Nanobody edits against a bacterial nucleotidyltransferase

Target, a bacterial nucleotidyltransferase: MSRLTNILAKLRAHEVELRERGVVHVAVFGSVVRSEHRADSDVDLFVDLTPKVADDFFAYAGIAADLEQIVGQEVDVARRDRLRAHVRPSAEAQAVYAF

Starting nanobody, numbered sequentially rather than by an antibody scheme: QVQLQESGGGLVQAGGSLRLSCAASGHLSRSAIIGWFRQAPGKEREFVGAILLSDGITSYADSVKDRFTISRDNAKNTVYLEMNNLKPEDTAVYYCAAQDPYSYYSDGPAAFAYWGQGTQVTVSS

In silico complex, binder last:
């Protein structure tokens, strides 16, 4: 099972719990998707959040920590709507959504 | 497995500025929060502010909002607290702390698993 397929399976297995936390979407992007990663590379994730959770610093931080625990690897979590302007189009184009 | 060390404390006149550093040794998760707390004599530790290491978003206590700024330098594994327009009531021991990535995240000290030893800030009138 590829690293990407394994990560997606773990995220999908927790879809109900994550949606209850206010996660609307979660996607993998970056080197894992491009198959340019090393085994110890961080996993790049972006999320879409409900507005209430997006405005709550500790709720968002808790979601980021939960995603790292679910994936079982170090993750780089970002909000899709806060990706830098020169990064966002590429990230969105390459992204593979878990849900 | 994370050790934290504050530096930059000292004596400063009211209205002055001071920058504290929190140097981390060991590995910090990208989802980690580094917080700043302070404790005045005879009082409980109080939340000052925090930064999420993954994207640099910050949160501040109302009492220091607009006067204090938290920033990071990931290359140096260091977080800063820049304090401006200091007041005598800001006098305290200042601590940096890191939240356990598998605990309930909150602004309470019980949510933070790793603590520095503290640095004294004294603001004279």
């Amino acid at each position: 099972m590829s690293r990407l397929t394994n990560i997606l399976a773990k995220l999908r297995a927790h879809e109900v719990e994550l949606r209850e936390r206010g996660v609307v979407h979660v996607a993998v992007f970056g080197s894992v998707v491009r198959s340019e990663h090393r085994a110890d590379s961080d996993v790049d994730l972006f999320v879409d959040l409900t507005p209430k959770v997006a405005d709550d610093f500790f709720a968002y931080a808790g979601i980021a920590a939960d995603l790292e625990q679910i994936v079982g690897q170090e993750v780089d979590v970002a909000r899709r709507d806060r990706l830098r302007a020169h990064v966002r189009p590429s990230a969105e184009a390459q992204a593979v959504y878990a849900f | 497995q994370v050790q934290l060390q504050e530096s930059g404390g000292g004596l400063v006149q009211a209205g002055g500025s001071l920058r504290l550093s929190c140097a981390a040794s060991g590995h910090l998760s990208r989802s980690a929060i580094i917080g700043w707390f302070r404790q005045a004599p005879g009082k409980e530790r109080e939340f000052v502010g925090a930064i999420l290491l993954s994207d640099g978003i910050t949160s501040y206590a109302d009492s220091v909002k607009d006067r204090f700024t938290i920033s990071r330098d990931n290359a140096k594994n260091t977080v800063y607290l820049e304090m401006n327009n200091l007041k005598p009531e800001d006098t305290a021991v200042y601590y940096c702390a890191a939240q356990d990535p598998y605990s309930y995240y909150s602004d309470g000290p019980a949510a933070f698993a790793y603590w520095g030893q503290g640095t004294q800030v004294t603001v004279s009138s």

All structures and changes in binding were computed predictions, and none was measured at the bench.

1. H27K changed a CDR1 histidine that hydrogen-bonded to target E74. The predicted effect was neutral, and the starting design was retained. K27 found no stable partner, and binder S29 lost its hydrogen bond to target E68, suggesting that neither bond was essential.

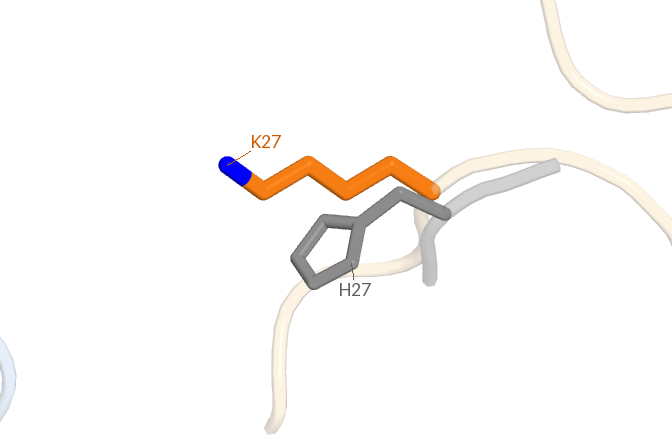
H27K with the old binder overlaid on the new pose, the old side chain gray and the new one orange; target residues, blue in other close-ups, are too distant to be drawn. The close-ups each come from a single predicted structure, whose polar contacts are dashed; the discussion ignores those that don't recur across predictions.

2. Y102W enlarged a CDR3 aromatic residue that grazed target A65. Predicted binding stayed about level with the starting design, so the edit was dropped. W102 brushed target Q69 instead, probably too lightly for the larger ring to add anything.

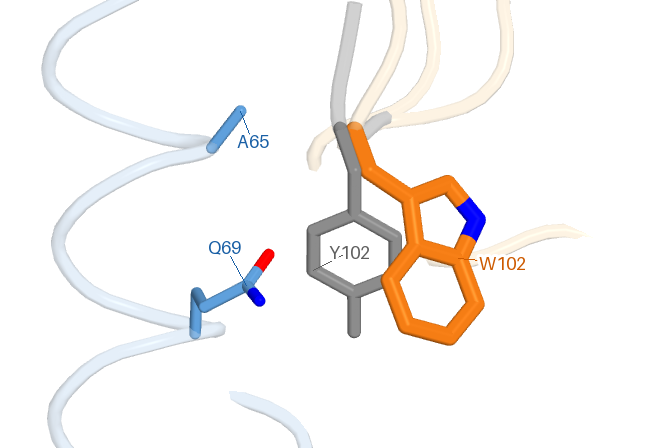
Y102W with target A65 and Q69.

3. S29N replaced the CDR1 serine that hydrogen-bonded to target E68. This mutant had no appreciable predicted effect and was set aside. N29 kept only a faint contact with E68, so a small polar residue seemed acceptable even without the bond.

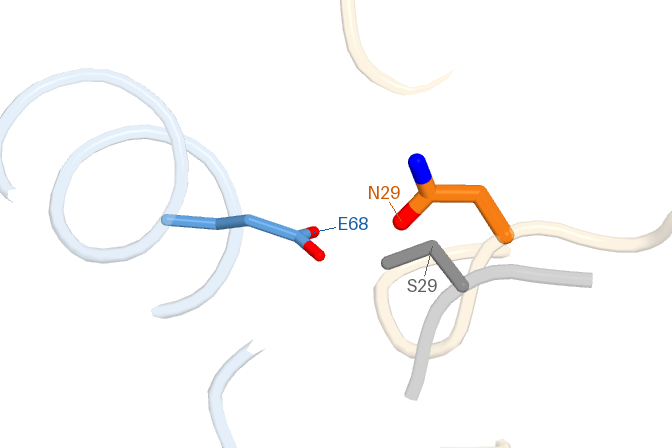
S29N with target E68.

4. D107E lengthened an acidic CDR3 side chain that rested against target F58. The predicted effect was negligible, leaving the starting design in place. E107 lay against the same ring, and the extra methylene apparently offered little.

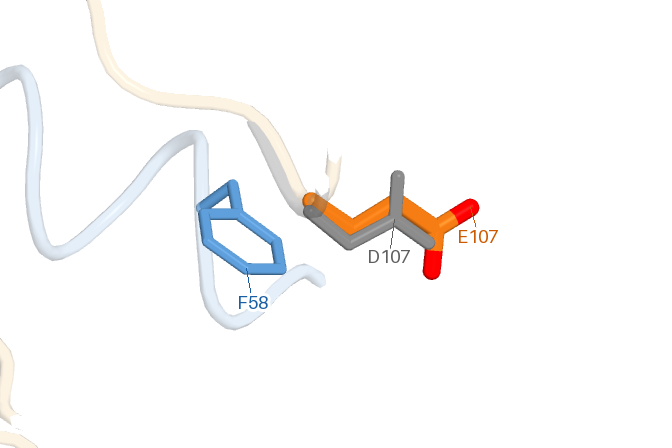
D107E with target F58.

5. T58A shortened a CDR2 threonine in marginal contact with target F57. The predicted effect was positive, and the mutant became the best design so far. A58 was just as marginal a partner for F57, so the contacts did not explain the gain.

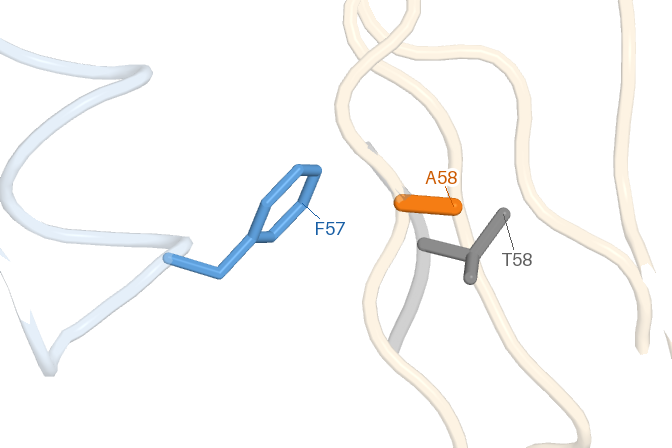
T58A with target F57.

6. S31K, I51K, Y102F and D107E were made together. Binder S31 and D107 had rested on target A64 and F58, respectively, while I51 grazed target F57 and Y102 grazed target Q69. Against the best design so far, the predicted effect was negative, and none was kept. K31 lay along target A64, A65 and E68, formed a salt bridge with E68 and hydrogen-bonded to the V75 backbone. The other edited positions kept their contacts. Binder R30 gained a salt bridge to target E74, but binder H27, S29 and S54 lost hydrogen bonds. The new charge pairs may have come at the cost of overall fit, though no single edit could be blamed.

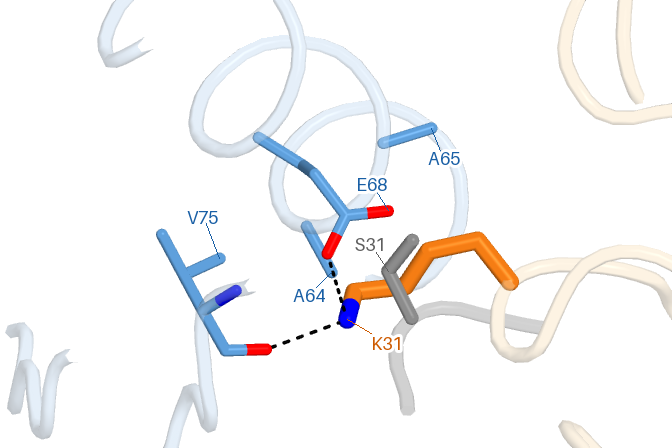
S31K with target A64, A65, E68 and V75.

7. This mutant combined R30K, S31Y, I33E and Y102F. In CDR1, R30 had formed a salt bridge with target D76, S31 had met target A64, and I33 had nestled against target F57, F58 and A61. In CDR3, Y102 had brushed target Q69. The predicted effect was strongly negative, and the edits were discarded. No reliable pose emerged. A carboxylate facing a hydrophobic patch, or a bulky ring in place of serine, could have disrupted the fit, but the edits were not separated.

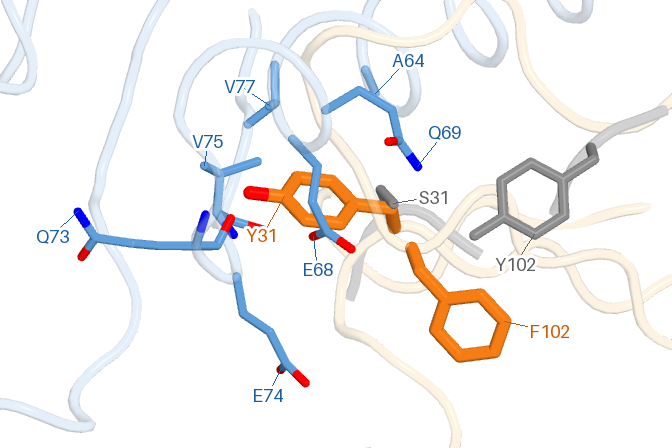
Y102F and S31Y overlaid on the earlier design's pose, with target residues including A64, E68, Q69 and V75.

8. F112Y added a hydroxyl to a CDR3 phenylalanine with no consistent target contact. A large positive predicted effect made this the best design so far, now carrying T58A and F112Y. Y112 just reached target F58, and binder S31 exchanged its packing against target A64 for a hydrogen bond to that residue's backbone. These changes seemed too small to explain the gain, which may have involved the positioning of CDR3.

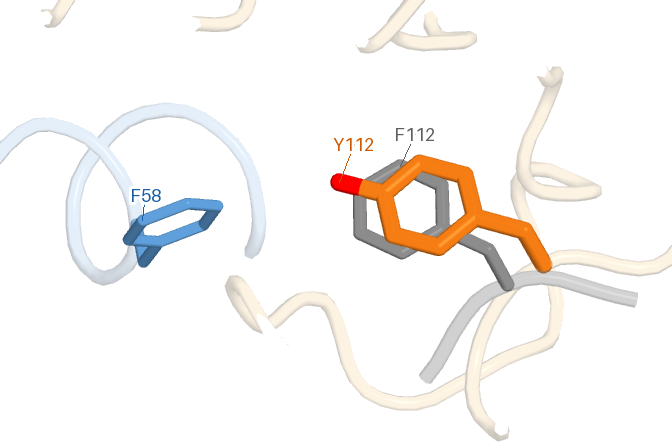
F112Y with target F58.

9. S106D put a negative charge on a CDR3 position that skimmed target F58. The predicted effect was sharply negative, so serine stayed. D106 still skimmed the ring, but packing was lost between binder S31, L52 and S54 and target E68, A64 and D76, respectively. A carboxylate here may have shifted the nanobody enough to loosen its other loops.

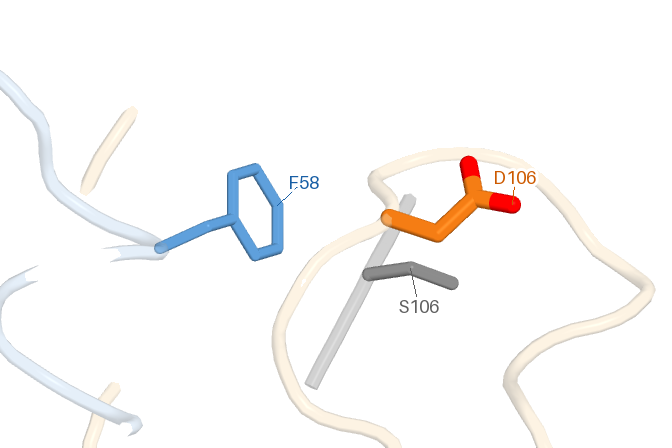
S106D with target F58.

10. S29Y placed an aromatic ring where the CDR1 serine hydrogen-bonded to target E68. The mutant was rejected, with a strongly negative predicted effect. Y29 leaned on E68 without the bond, and binder S31 lost its hydrogen bond to the target A64 backbone, although binder R30 gained a salt bridge to target D42. Since asparagine had given up the E68 bond harmlessly, bulk or reduced polarity was the likelier problem.

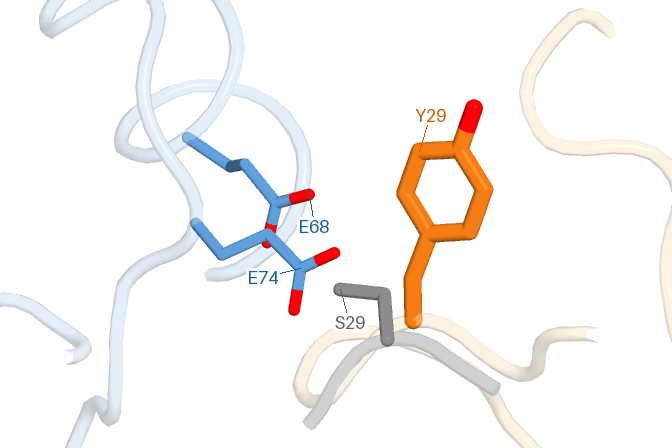
S29Y with target E68 and E74.

11. I57S and D100Q were paired. In CDR2, I57 had lain against target Y60, R79 and R82, whereas D100 in CDR3 had no lasting target contact. Their joint predicted effect was positive, and both entered the best design so far. S57 sat against target F57 and Y60, Q100 remained unengaged, and binder S31 regained its packing on target A64. Either a smaller residue beside the target's rings or the removal of a CDR3 charge could have helped.

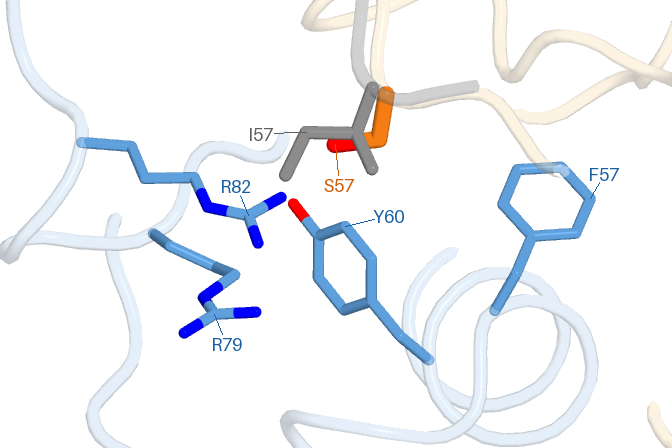
I57S with target F57, Y60, R79 and R82.

12. Q99R replaced a CDR3 glutamine that had no stable partner on the target. The predicted effect proved strongly negative, and the mutant was not adopted. R99 pressed against target F58. Some contacts formed elsewhere, but binder S103 lost its hydrogen bond to target D66, and binder S57 and Y105 lost packing on target Y60 and A61, respectively. A long, charged side chain at F58 may have disturbed the surrounding fit.

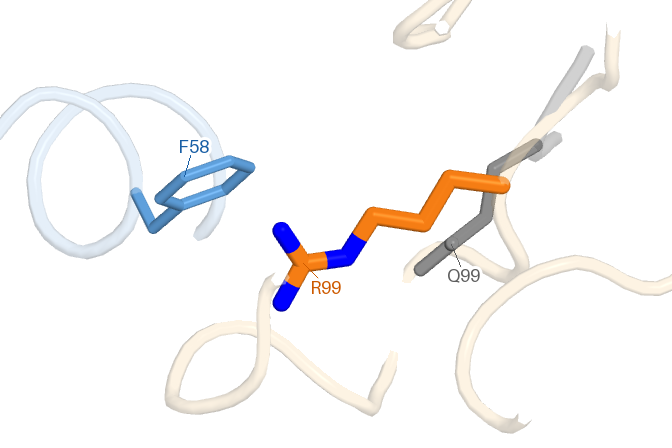
Q99R with target F58.

13. Q99R, S103R, D107A and A111S were combined in CDR3. S103 had hydrogen-bonded to target D66 and D107 had rested on target F58, while Q99 and A111 had no persistent target contacts. The predicted effect was positive, and all four were carried into the best design so far. R103 formed salt bridges with target E17 and D66, despite lying against the like-charged target R21. A107 kept the contact with F58, and binder D55 gained a hydrogen bond to the target R79 backbone. Neither R99 nor S111 engaged the target steadily, which may explain why R99 was tolerated this time. The salt bridges were a plausible source of the gain, though S103R was not tested alone.

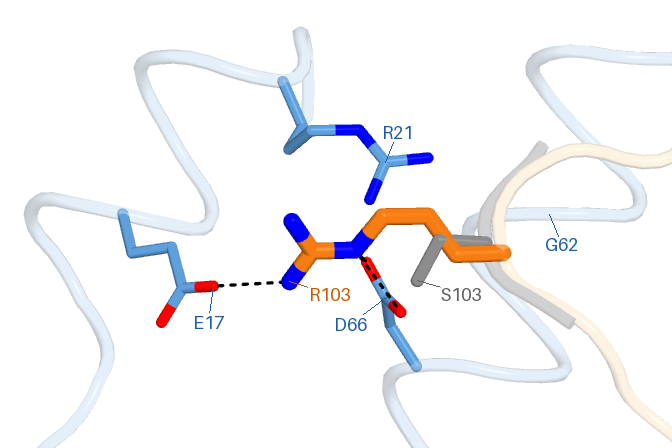
S103R with target E17, R21, G62 and D66.

14. S54G removed a CDR2 side chain at a position that contacted target D76 and V77 and hydrogen-bonded to the V77 backbone. The prediction was essentially unchanged, and serine was retained. G54 only brushed D76, and binder D55 lost its bond to the target R79 backbone. Both hydrogen bonds therefore appeared dispensable.

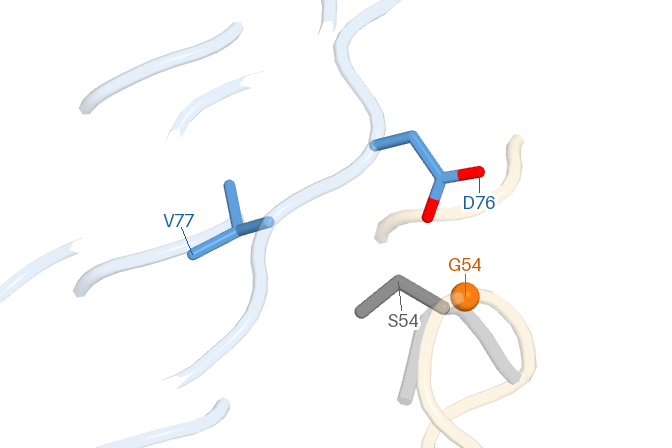
S54G with target D76 and V77.

15. S106P introduced proline at the CDR3 serine that lightly touched target F58. The predicted effect came out negative, and the edit was dropped. P106 kept that light touch. Binder R103 traded packing on target R21 for a hydrogen bond through its own backbone, and binder D55 lost its bond to target R79. As with aspartate, the changes appeared elsewhere, suggesting that S106 supported the loop's shape.

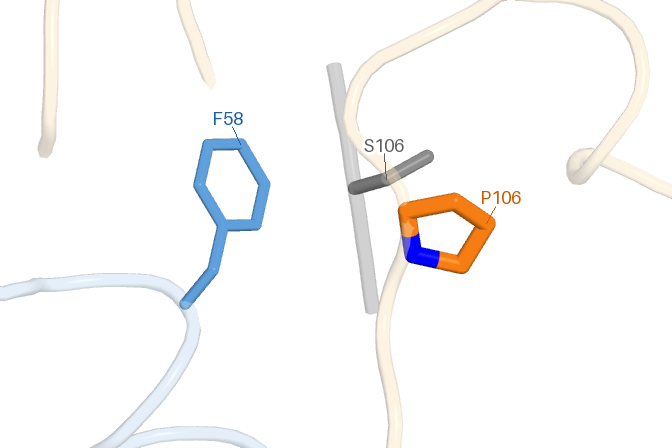
S106P with target F58.

16. R30G stripped away the CDR1 side chain that lay against target D76. The predicted effect was severely negative, so arginine stayed. The mutant could not be placed on the target with confidence. Losing a positive charge near an acidic surface, making CDR1 more flexible, or both could have been responsible.

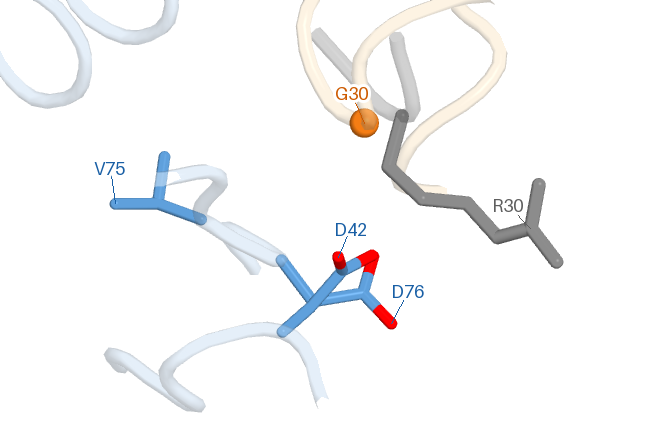
R30G with target D42, V75 and D76.

17. S29V and I51F changed the CDR1 serine bonded to target E68 and a CDR2 isoleucine that grazed target F57. Together they had a large negative predicted effect and were discarded. V29 sat against target E68 and E74 without a hydrogen bond, while F51 still only grazed F57. Losses elsewhere included the packing of binder L52 on target A64. A nonpolar residue beside carboxylates seemed unfavorable, consistent with S29Y, but I51F may also have contributed.

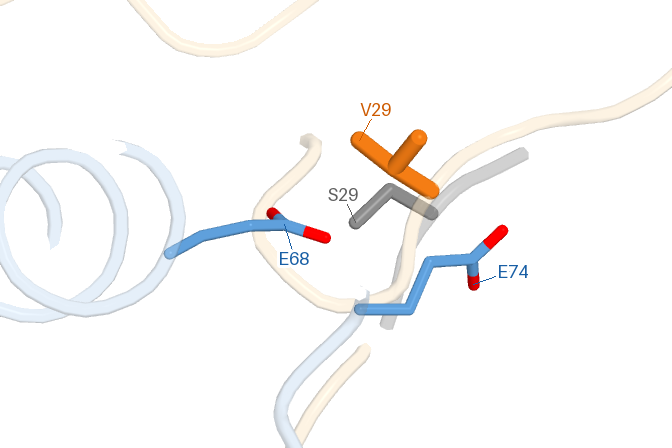
S29V with target E68 and E74.

18. I33A, A50F, S57R and P101T spanned all three CDRs. Binder I33, A50 and S57 had all contacted target F57, with S57 also meeting target Y60, and binder P101 had rested on target A65. The predicted effect was strongly negative, and the best design so far stood. No dependable pose was obtained. Shrinking one neighbor of target F57 while enlarging two others may have spoiled the space for its ring, though the individual effects were unresolved.

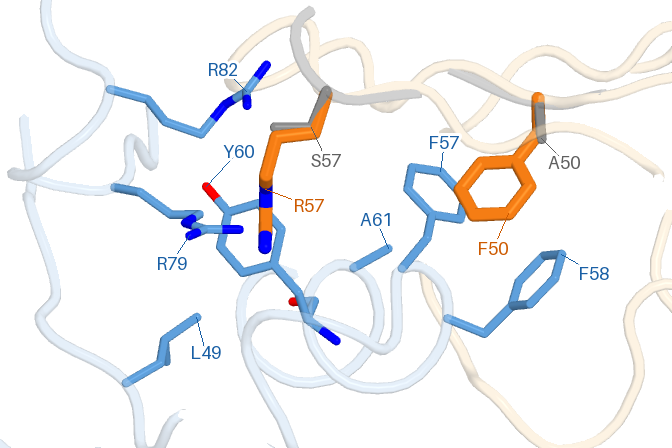
S57R and A50F overlaid on the earlier design's pose, with target residues including F57, F58, Y60, R79 and R82.

The best design overall was mutant 13, carrying I57S, T58A, Q99R, D100Q, S103R, D107A, A111S and F112Y. Its predicted binding was far better than that of the starting design, and its interface was modelled with confidence.

Final sequence: QVQLQESGGGLVQAGGSLRLSCAASGHLSRSAIIGWFRQAPGKEREFVGAILLSDGSASYADSVKDRFTISRDNAKNTVYLEMNNLKPEDTAVYYCAARQPYRYYSAGPASYAYWGQGTQVTVSS

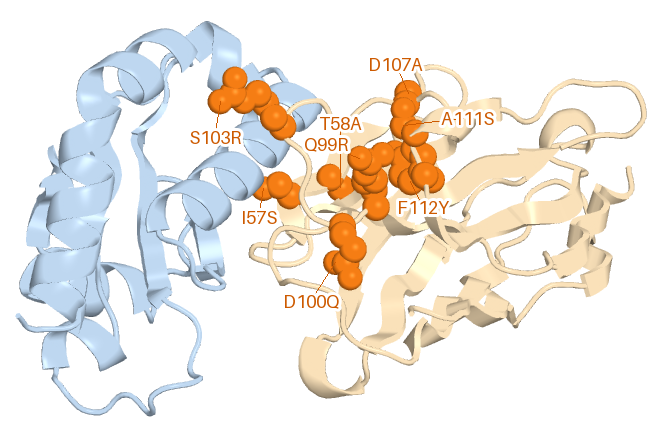
The whole final complex, with the target pale blue, the binder pale orange and side chains that differ from the start as orange spheres.

The predictions favored a binder that covered target F57, F58, Y60 and A61 with hydrophobic side chains (binder I33, F47, L52 and Y105) interspersed with small ones (binder A50, S57, S59 and A107). Toward the target's acidic residues, they favored positive or polar partners: binder R30 beside target D76, binder R103 bridging target E17 and D66, and small polar residues at binder 29 and 31 facing target E68. Support for S57, R103 and A107 came from combined edits. Binder A58, S106 and Y112 were also preferred despite making little direct contact.

The predictions argued against glycine at binder 30, bulky or nonpolar residues at 29, aspartate or proline at 106, and Q99R on its own. Less certainly, they disfavored enlarging binder 31 or 51, placing an acid at 33, and crowding target F57. Several individual hydrogen bonds were expendable, and extra salt bridges did not rescue mutants that lost contacts across the rest of the interface.